The starting design is a helical minibinder of 82 residues that lays its first two helices against a helical face of the target, the excreted virulence factor EspC (Type VII ESX diderm) from Cellulomonas sp. SLBN-39.

Target sequence: MVSTPSTHPPDSSEAFERLLEDRGRALDAAGDTDGAGGLSSVRGLIWYAKGHEGVISATRAYTFASHRAEAYEQEADLYAHAGDVAREQVARRAAAAIRDVMAEGLGG

Starting binder sequence: SPNYIEEFLIKELKQEIDNFRKNKGMSKKDKQLKVAILKSRTSSLKKFVIEVSGDEELIEELEDIQEILDELEEEVEEEEDE

A model of the two together, with the target as the first chain:
């Protein structure tokens, strides 16, 4: 459920953080705990950055999300090369969830 | 003071390295894969810390972990050259 009017500027990380949380809960409810875990890890990185910088921009938060998705994709490639399909798919679902939420936030 | 990176991610890396060292049942192929995964995670985390805080203590910890993983990688490769 969307909060009432979006009077806040879209350039802080707060809207993206809420989207990550909302979509993480939806993925968990749908049984995609791997995707939900991916979103949770991005929230952790954003939280760390806010502890050091105070407020961070949406652009910076998207940069962290992109880098996190890329890290998952690198792990998935390693697992795929080794034939570990189960762990490959876990990493790919995590990365896909991150990229899907990023695309949704940029479209919103 | 403790933070998400130190309390969760670095601590998890250290625990996984300890588990790797104590695990006597791993094949060489499984060892190579595990070290490669840990190296990838460590490198990604170091890049993030450099970009966000530049925290020298965390970066030094991660570089120490990279050195340990490089040594483990060499040890595993030696199993191949019997």
């Amino acid at each position: 459920m969307v909060s009432t009017p979006s009077t806040h500027p879209p350039d802080s990380s707060e809207a993206f953080e809420r989207l990550l949380e909302d979509r993480g809960r939806a993925l968990d409810a749908a049984g995609d705990t791997d995707g939900a875990g991916g979103l949770s890890s991005v929230r952790g990185l954003i939280w760390y950055a806010k502890g050091h910088e105070g407020v961070i921009s949406a652009t910076r938060a998207y940069t962290f999300a992109s880098h996190r998705a890329e890290a998952y994709e690198q792990e998935a490639d390693l697992y795929a090369h080794a034939g570990d399909v189960a762990r490959e798919q876990v990493a790919r679902r995590a990365a896909a969830a991150i990229r899907d939420v990023m695309a949704e936030g940029l479209g919103g | 003071s403790p933070n998400y990176i130190e309390e969760f991610l670095i601590k998890e890396l250290k625990q996984e390295i300890d588990n790797f060292r104590k695990n006597k049942g791993m094949s060489k192929k499984d060892k190579q894969l595990k070290v490669a995964i840990l190296k990838s995670r460590t490198s990604s985390l170091k890049k993030f810390v450099i970009e966000v805080s530049g925290d020298e203590e965390l970066i030094e910890e991660l570089e120490d972990i990279q050195e340990i993983l490089d040594e483990l990688e060499e040890e595993v490769e030696e199993e191949e050259d019997e």

On the binder's first helix, Tyr4 rests on target Gly44 and Trp47, and Ile5 on target Tyr48. Along its second helix, Leu33 and Ile37 share target Leu78 and Tyr79, and Arg41 forms a salt bridge with target Glu75. Further on, binder Phe48 and Val52 meet the target around Tyr48 and Phe64, and binder Ser53 hydrogen-bonds to that tyrosine.

All structures and binding effects here are predicted by computation, not measured in a laboratory. Each design mutates the reference, meaning the best binder so far, and is compared with it.

The binder is first modified by Ile37→Leu, and its predicted affinity falls. Leucine meets target Glu75, Leu78 and Tyr79 just as isoleucine does, and binder Ser1 gains a backbone hydrogen bond to target Trp47. These contacts do not explain the loss.

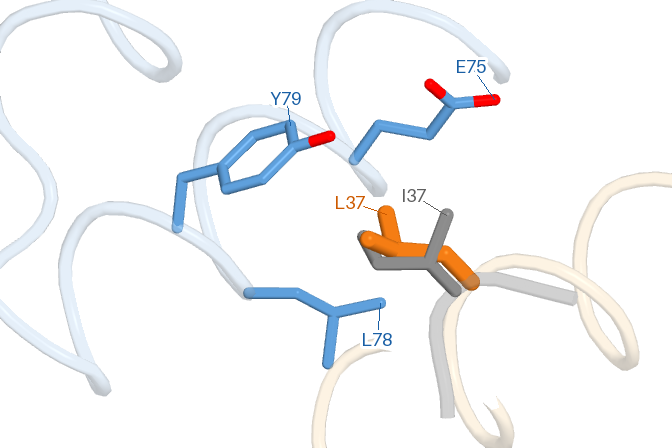
Ile37→Leu beside target Glu75, Leu78 and Tyr79, with the old side chain gray, the new one orange and target residues blue. Each close-up shows one of several predicted models, with close polar atoms joined by dashes; the text follows the consensus of the predictions, so the two can differ.

Arg41→Phe gives a large predicted regression from the reference. Arginine lies against target Glu75 and pairs with its charge, which a phenyl ring cannot do. The mutant cannot be placed reliably on the target, so there are no new contacts to inspect.

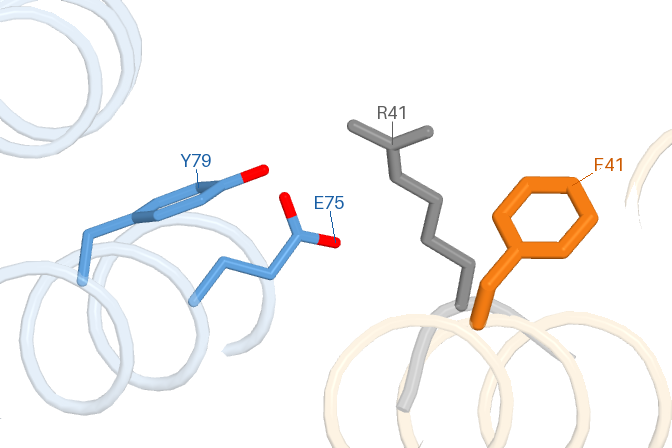
Arg41→Phe, shown with target Glu75 and Tyr79.

With Phe48→His, computed affinity drops sharply. Phenylalanine packs against target Leu45, Tyr48 and Phe64, whereas histidine only grazes target Thr63 and His67. The binder shifts, and its Val52 leaves target Tyr48 and Ala49. A smaller, more polar ring probably suits the hydrophobic patch poorly.

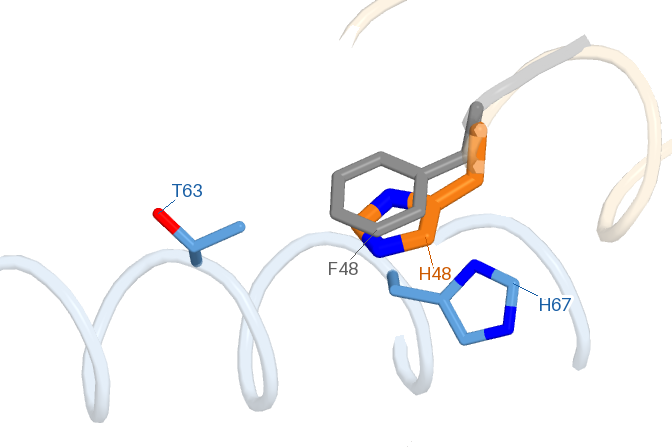
Phe48→His near target Thr63 and His67, with the old binder laid onto the new pose.

The mutation Leu33→Phe weakens predicted binding greatly. Leucine reaches target Leu78, Tyr79 and Ala82, but phenylalanine keeps only Ala82. Both are hydrophobic, so shape is the likely problem: a flat, rigid ring may not settle where a branched chain does.

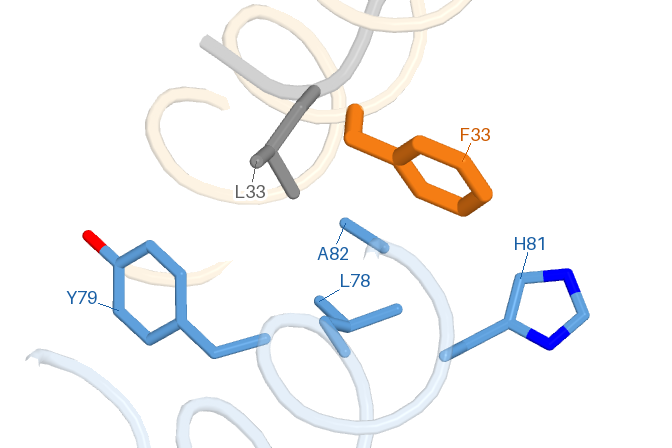
Leu33→Phe among target Leu78, Tyr79, His81 and Ala82.

Ile37→Phe + Ser40→Arg + Arg41→Gly + Leu58→Tyr is predicted to fall far behind the reference, and no dependable pose emerges. The mutations replace both side chains that pack against target Glu75, and glycine tends to destabilize a helix, but no single one can be blamed.

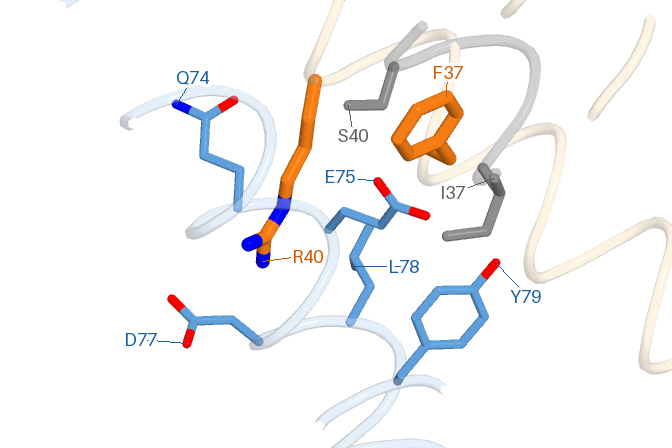
Ile37→Phe and Ser40→Arg near target Gln74, Glu75, Leu78 and Tyr79.

With Tyr4→Phe + Leu33→Ile + Phe48→Trp + Leu58→Gln, modelled affinity falls. In a shifted pose, binder Phe4 gives up target Gly44 and Trp47, Ile33 misses target Leu78, and Trp48 moves from the hydrophobic patch to target Thr63 and His67. Binder Gln58 has no lasting contact. New packing by the first helix apparently fails to compensate.

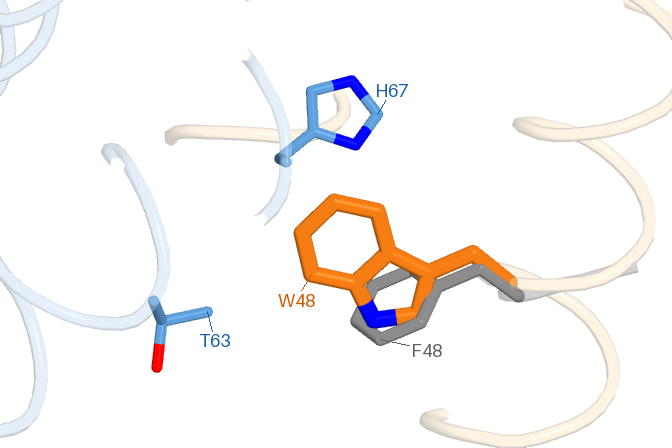
Phe48→Trp against target Thr63 and His67, with the old binder laid onto the new pose.

The binder next takes Ile5→Trp + Ile37→Tyr + Ser40→Tyr + Arg41→Asn, and its predicted affinity drops steeply. The pose moves, and binder Tyr40 gains packing on target Ala71 and Gln74. However, Trp5 only brushes target Tyr48, Tyr37 loses target Leu78 and Tyr79, and Asn41 makes no salt bridge. Larger side chains do not guarantee a closer fit.

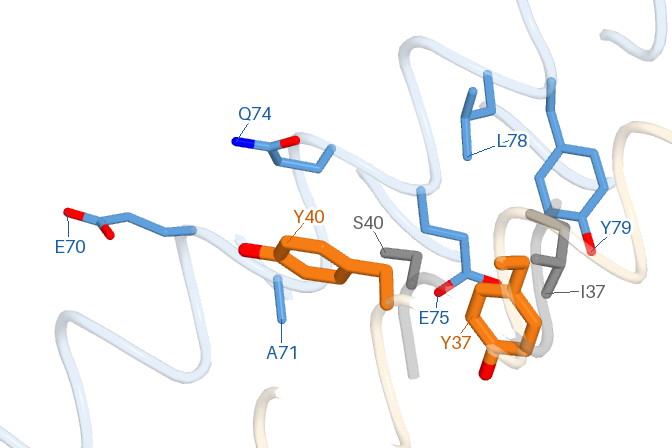
Ile37→Tyr and Ser40→Tyr along target Ala71, Gln74, Glu75, Leu78 and Tyr79.

Ile37→Thr is a large computed step back from the reference. Threonine branches like isoleucine but is shorter and carries a hydroxyl. It keeps target Glu75 and loses Leu78 and Tyr79, which suggests that this position needs nonpolar reach.

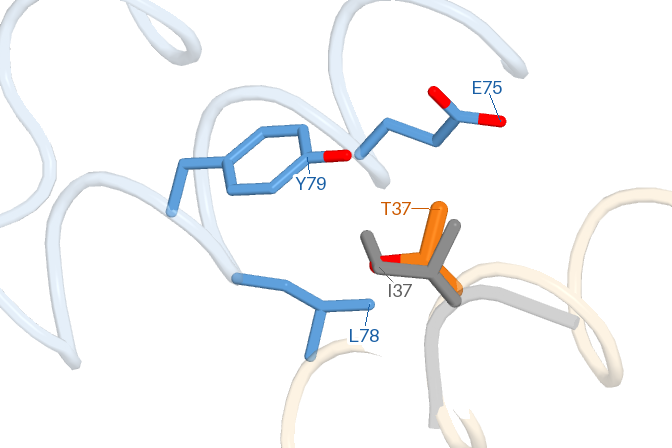
Ile37→Thr facing target Glu75, Leu78 and Tyr79.

With Leu58→Tyr, predicted affinity declines. This leucine on the binder's third helix just skims target Tyr48, and tyrosine makes no stable contact. Binder Val52 meanwhile gains target His52. Such small changes leave the decline unexplained.

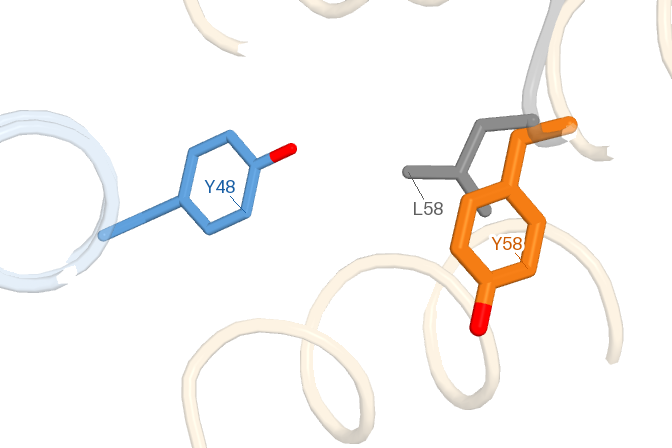
Leu58→Tyr, shown with target Tyr48.

After the mutation Asn3→Ala, predicted affinity holds about steady. The asparagine, in the binder's opening loop, has only a glancing contact with target Tyr48. Alanine loses it, apparently at little cost.

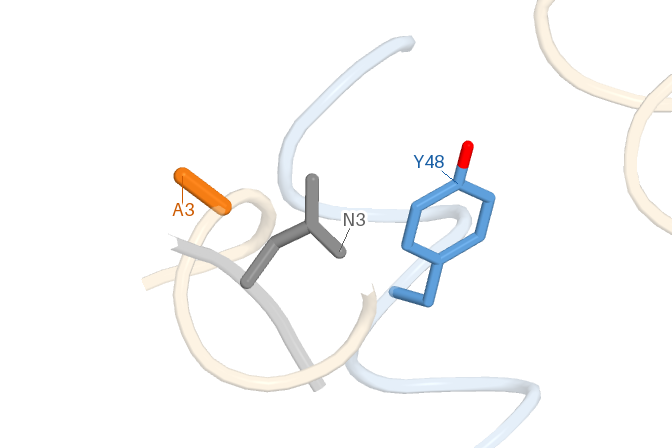
Asn3→Ala, shown with target Tyr48.

Ser1→Asp gives a predicted regression from the reference. Serine has no persistent target contact, and aspartate only brushes target Trp47. The mutation adds negative charge near an acidic target, but the contacts offer no clear cause.

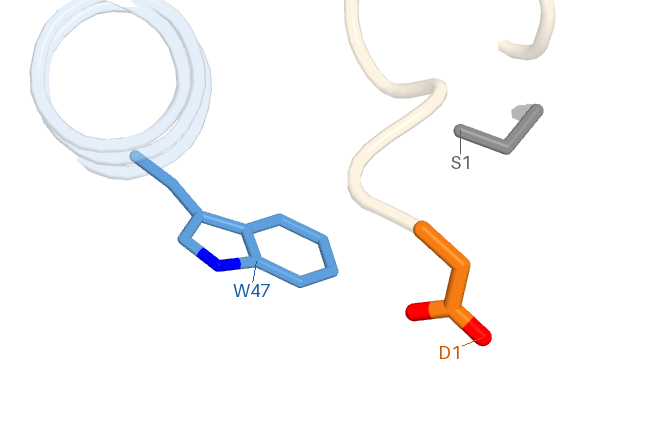
Ser1→Asp near target Trp47, with the old binder laid onto the new pose.

With Ile5→Trp + Ala36→Leu + Ile37→Trp + Arg41→His, computed affinity falls a long way, and the binder's placement is uncertain. Crowding around target Leu78 and loss of the arginine that pairs with target Glu75 are plausible causes, though this design cannot separate them.

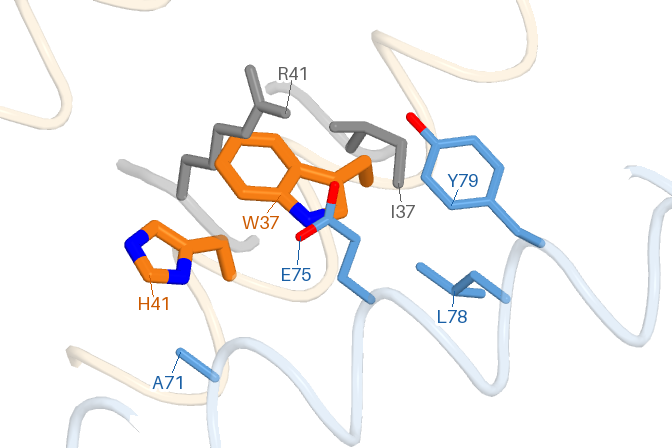
Ile37→Trp and Arg41→His near target Ala71, Glu75, Leu78 and Tyr79.

The binder receives Ala36→Glu + Ile37→Leu + Phe48→Ser + Leu58→Phe, and predicted binding weakens markedly. Binder Glu36 packs on target Leu78, but Leu37 misses target Tyr79, Ser48 only grazes target His67, and Phe58 finds no steady partner. The pose shifts much as it does with Phe48→His, consistent with a need for hydrophobic bulk at that position.

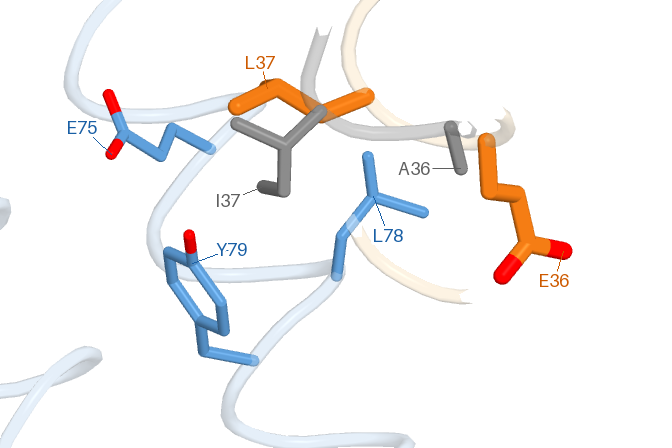
Ile37→Leu and Ala36→Glu beside target Glu75, Leu78 and Tyr79.

Arg41→Glu is modelled as a setback against the reference. Glutamate still lies against target Glu75, but like charges now replace the salt bridge, and repulsion is the likely cost. Phenylalanine here fares worse still, so charge is probably not the whole story.

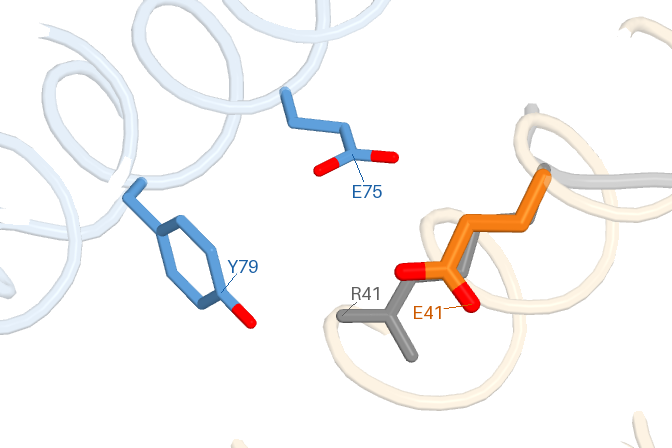
Arg41→Glu, shown with target Glu75 and Tyr79.

With Val52→Thr, predicted affinity rises. Valine packs on target Tyr48, Ala49 and Phe64, while threonine, similar in size but polar, only skims target Thr63. The binder repositions: its Phe48 leaves target Leu45 and Tyr48, and its Leu33 leaves target Leu78. In exchange, binder Tyr4 packs on target Tyr48 and His52 and hydrogen-bonds to Glu53. The benefit seems to come from the new arrangement more than from threonine's own contact. This design becomes the reference.

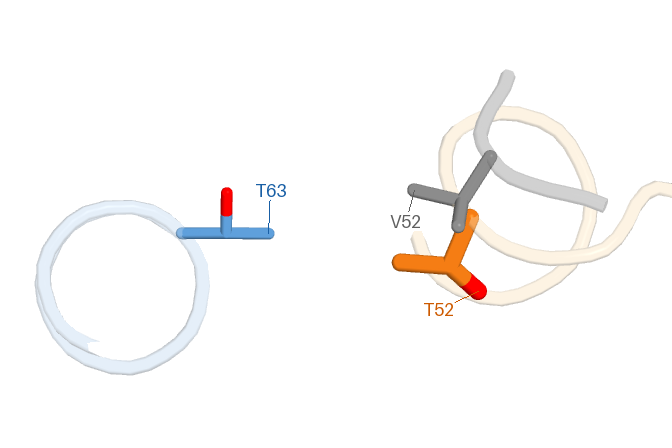
Val52→Thr near target Thr63, with the old binder laid onto the new pose.

That reference is modified by Ile5→Val + Phe8→Leu + Ile37→Leu + Ser44→Leu, and its predicted affinity rises. Binder Val5 keeps target Ala49 and Phe64 but releases Tyr48, which binder Leu8 covers as phenylalanine did. Leu37 retains isoleucine's partners. Leu44 trades serine's hydrogen bond to target Gln74 for packing on Glu70, Ala71 and Gln74, plausibly against their carbon atoms.

Elsewhere, binder Pro2 gains target Glu53 and Leu33 regains target Leu78, while Tyr4 loses its hydrogen bond and Arg41 its salt bridge. Broader packing may outweigh those polar losses, but no mutation earns the credit alone. All four carry forward into the new reference, including Ile37→Leu, which is unfavorable by itself in the starting design.

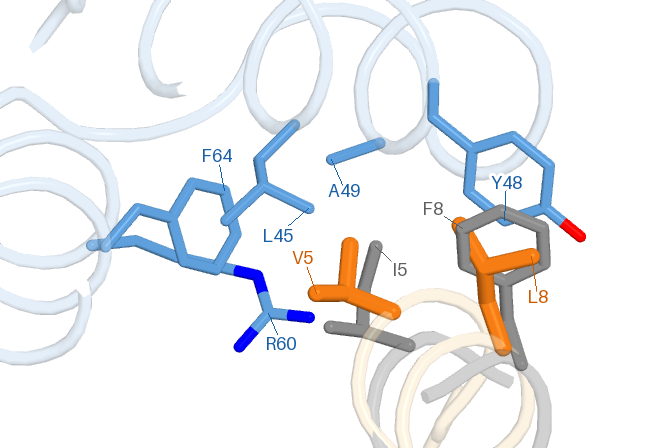
Ile5→Val and Phe8→Leu near target Leu45, Tyr48, Ala49 and Phe64.

Ser27→Thr brings essentially no predicted change from the reference. Neither side chain keeps contact with the target from this binder loop, so the extra methyl group probably matters little. The reference stays.

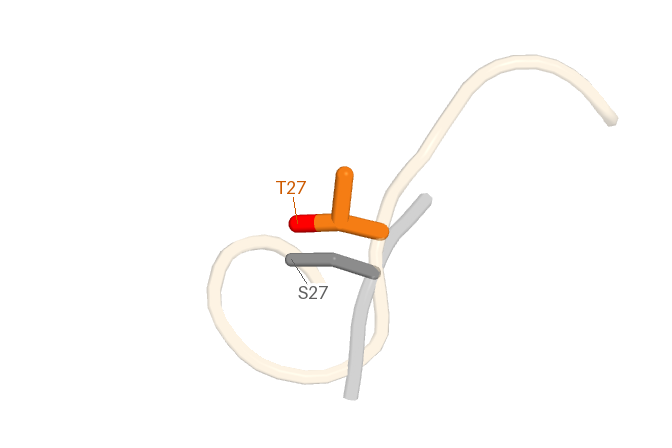
Ser27→Thr, with no target residue close enough to be drawn.

With Tyr4→Leu + Ala36→Trp + Leu37→Asn + Lys47→His, expected affinity drops sharply. Binder Leu4 still meets target His52, and Trp36 still meets target Leu78. However, polar Asn37 loses target Tyr79 and only skims Glu75 and Leu78, while His47 gives up lysine's salt bridge to target Glu70. Binder Phe48 also loses target Phe64. Any of these losses could contribute.

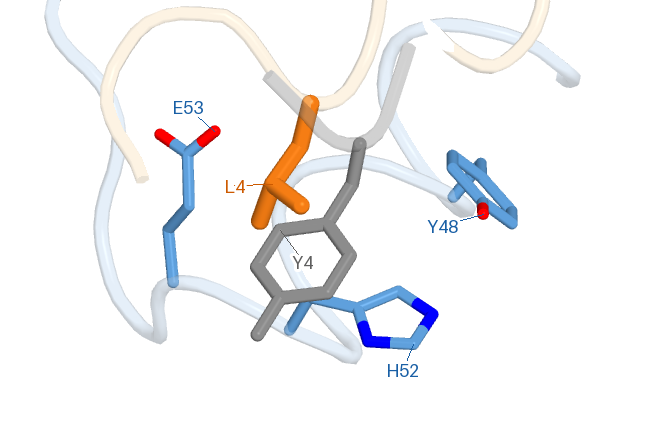
Tyr4→Leu beside target Tyr48, His52 and Glu53.

The binder takes Tyr4→Phe + Leu8→Ile + Ala36→Lys + Leu37→His, and its predicted affinity falls steeply. Binder Phe4 adds target Tyr48 to His52, and Ile8 keeps that tyrosine. On the second helix, Lys36 loosens from target Leu78 and His37 loses target Tyr79. The thinner packing there is the likelier cause, though no mutation is tested alone.

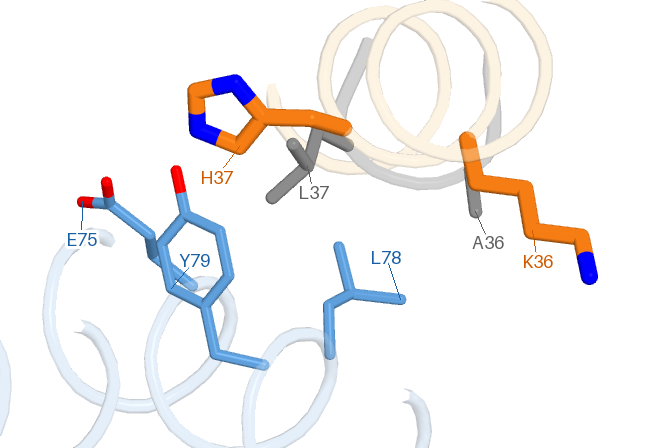
Leu37→His and Ala36→Lys facing target Glu75, Leu78 and Tyr79.

The best design overall carries Ile5→Val + Phe8→Leu + Ile37→Leu + Ser44→Leu + Val52→Thr. It is predicted to bind far better than the start, with a confidently modelled interface.

Final binder sequence: SPNYVEELLIKELKQEIDNFRKNKGMSKKDKQLKVALLKSRTSLLKKFVIETSGDEELIEELEDIQEILDELEEEVEEEEDE

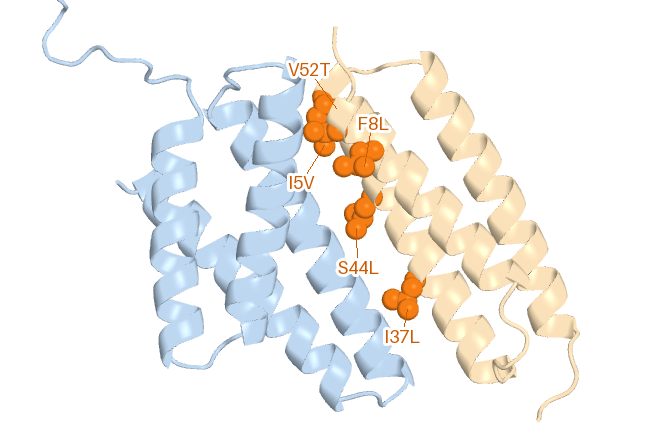
The final complex, with the target pale blue, the binder pale orange and side chains that differ from the start as orange spheres.

The predictions favor a binder that covers two hydrophobic regions of this target. At target Leu78, Tyr79 and Ala82, they favor branched aliphatic side chains: leucine at binder position 33 and leucine or isoleucine at 37, with a small alanine at 36. Around target Tyr48, Ala49 and Phe64, the favored design uses Val5 and Leu8, with Tyr4 on target His52, Pro2 on target Glu53 and Phe48 against target Thr63, Phe64 and His67. Threonine at binder position 52 appears to promote this pose.

Between the two regions, binder Leu44 covers target Glu70, Ala71 and Gln74. Salt bridges link binder Lys47 to target Glu70 and binder Glu6 to target Arg60, though neither is tested alone. Arginine remains the preferred residue at binder position 41, even though its salt bridge is absent from the final pose.

The predictions argue against phenylalanine at binder position 33, polar or aromatic side chains at 37, phenylalanine or glutamate at 41, and replacing Phe48, with some of that evidence coming only from combined mutations. Asp1 and Tyr58 are also disfavored, while the conservative changes at loop positions 3 and 27 make little predicted difference.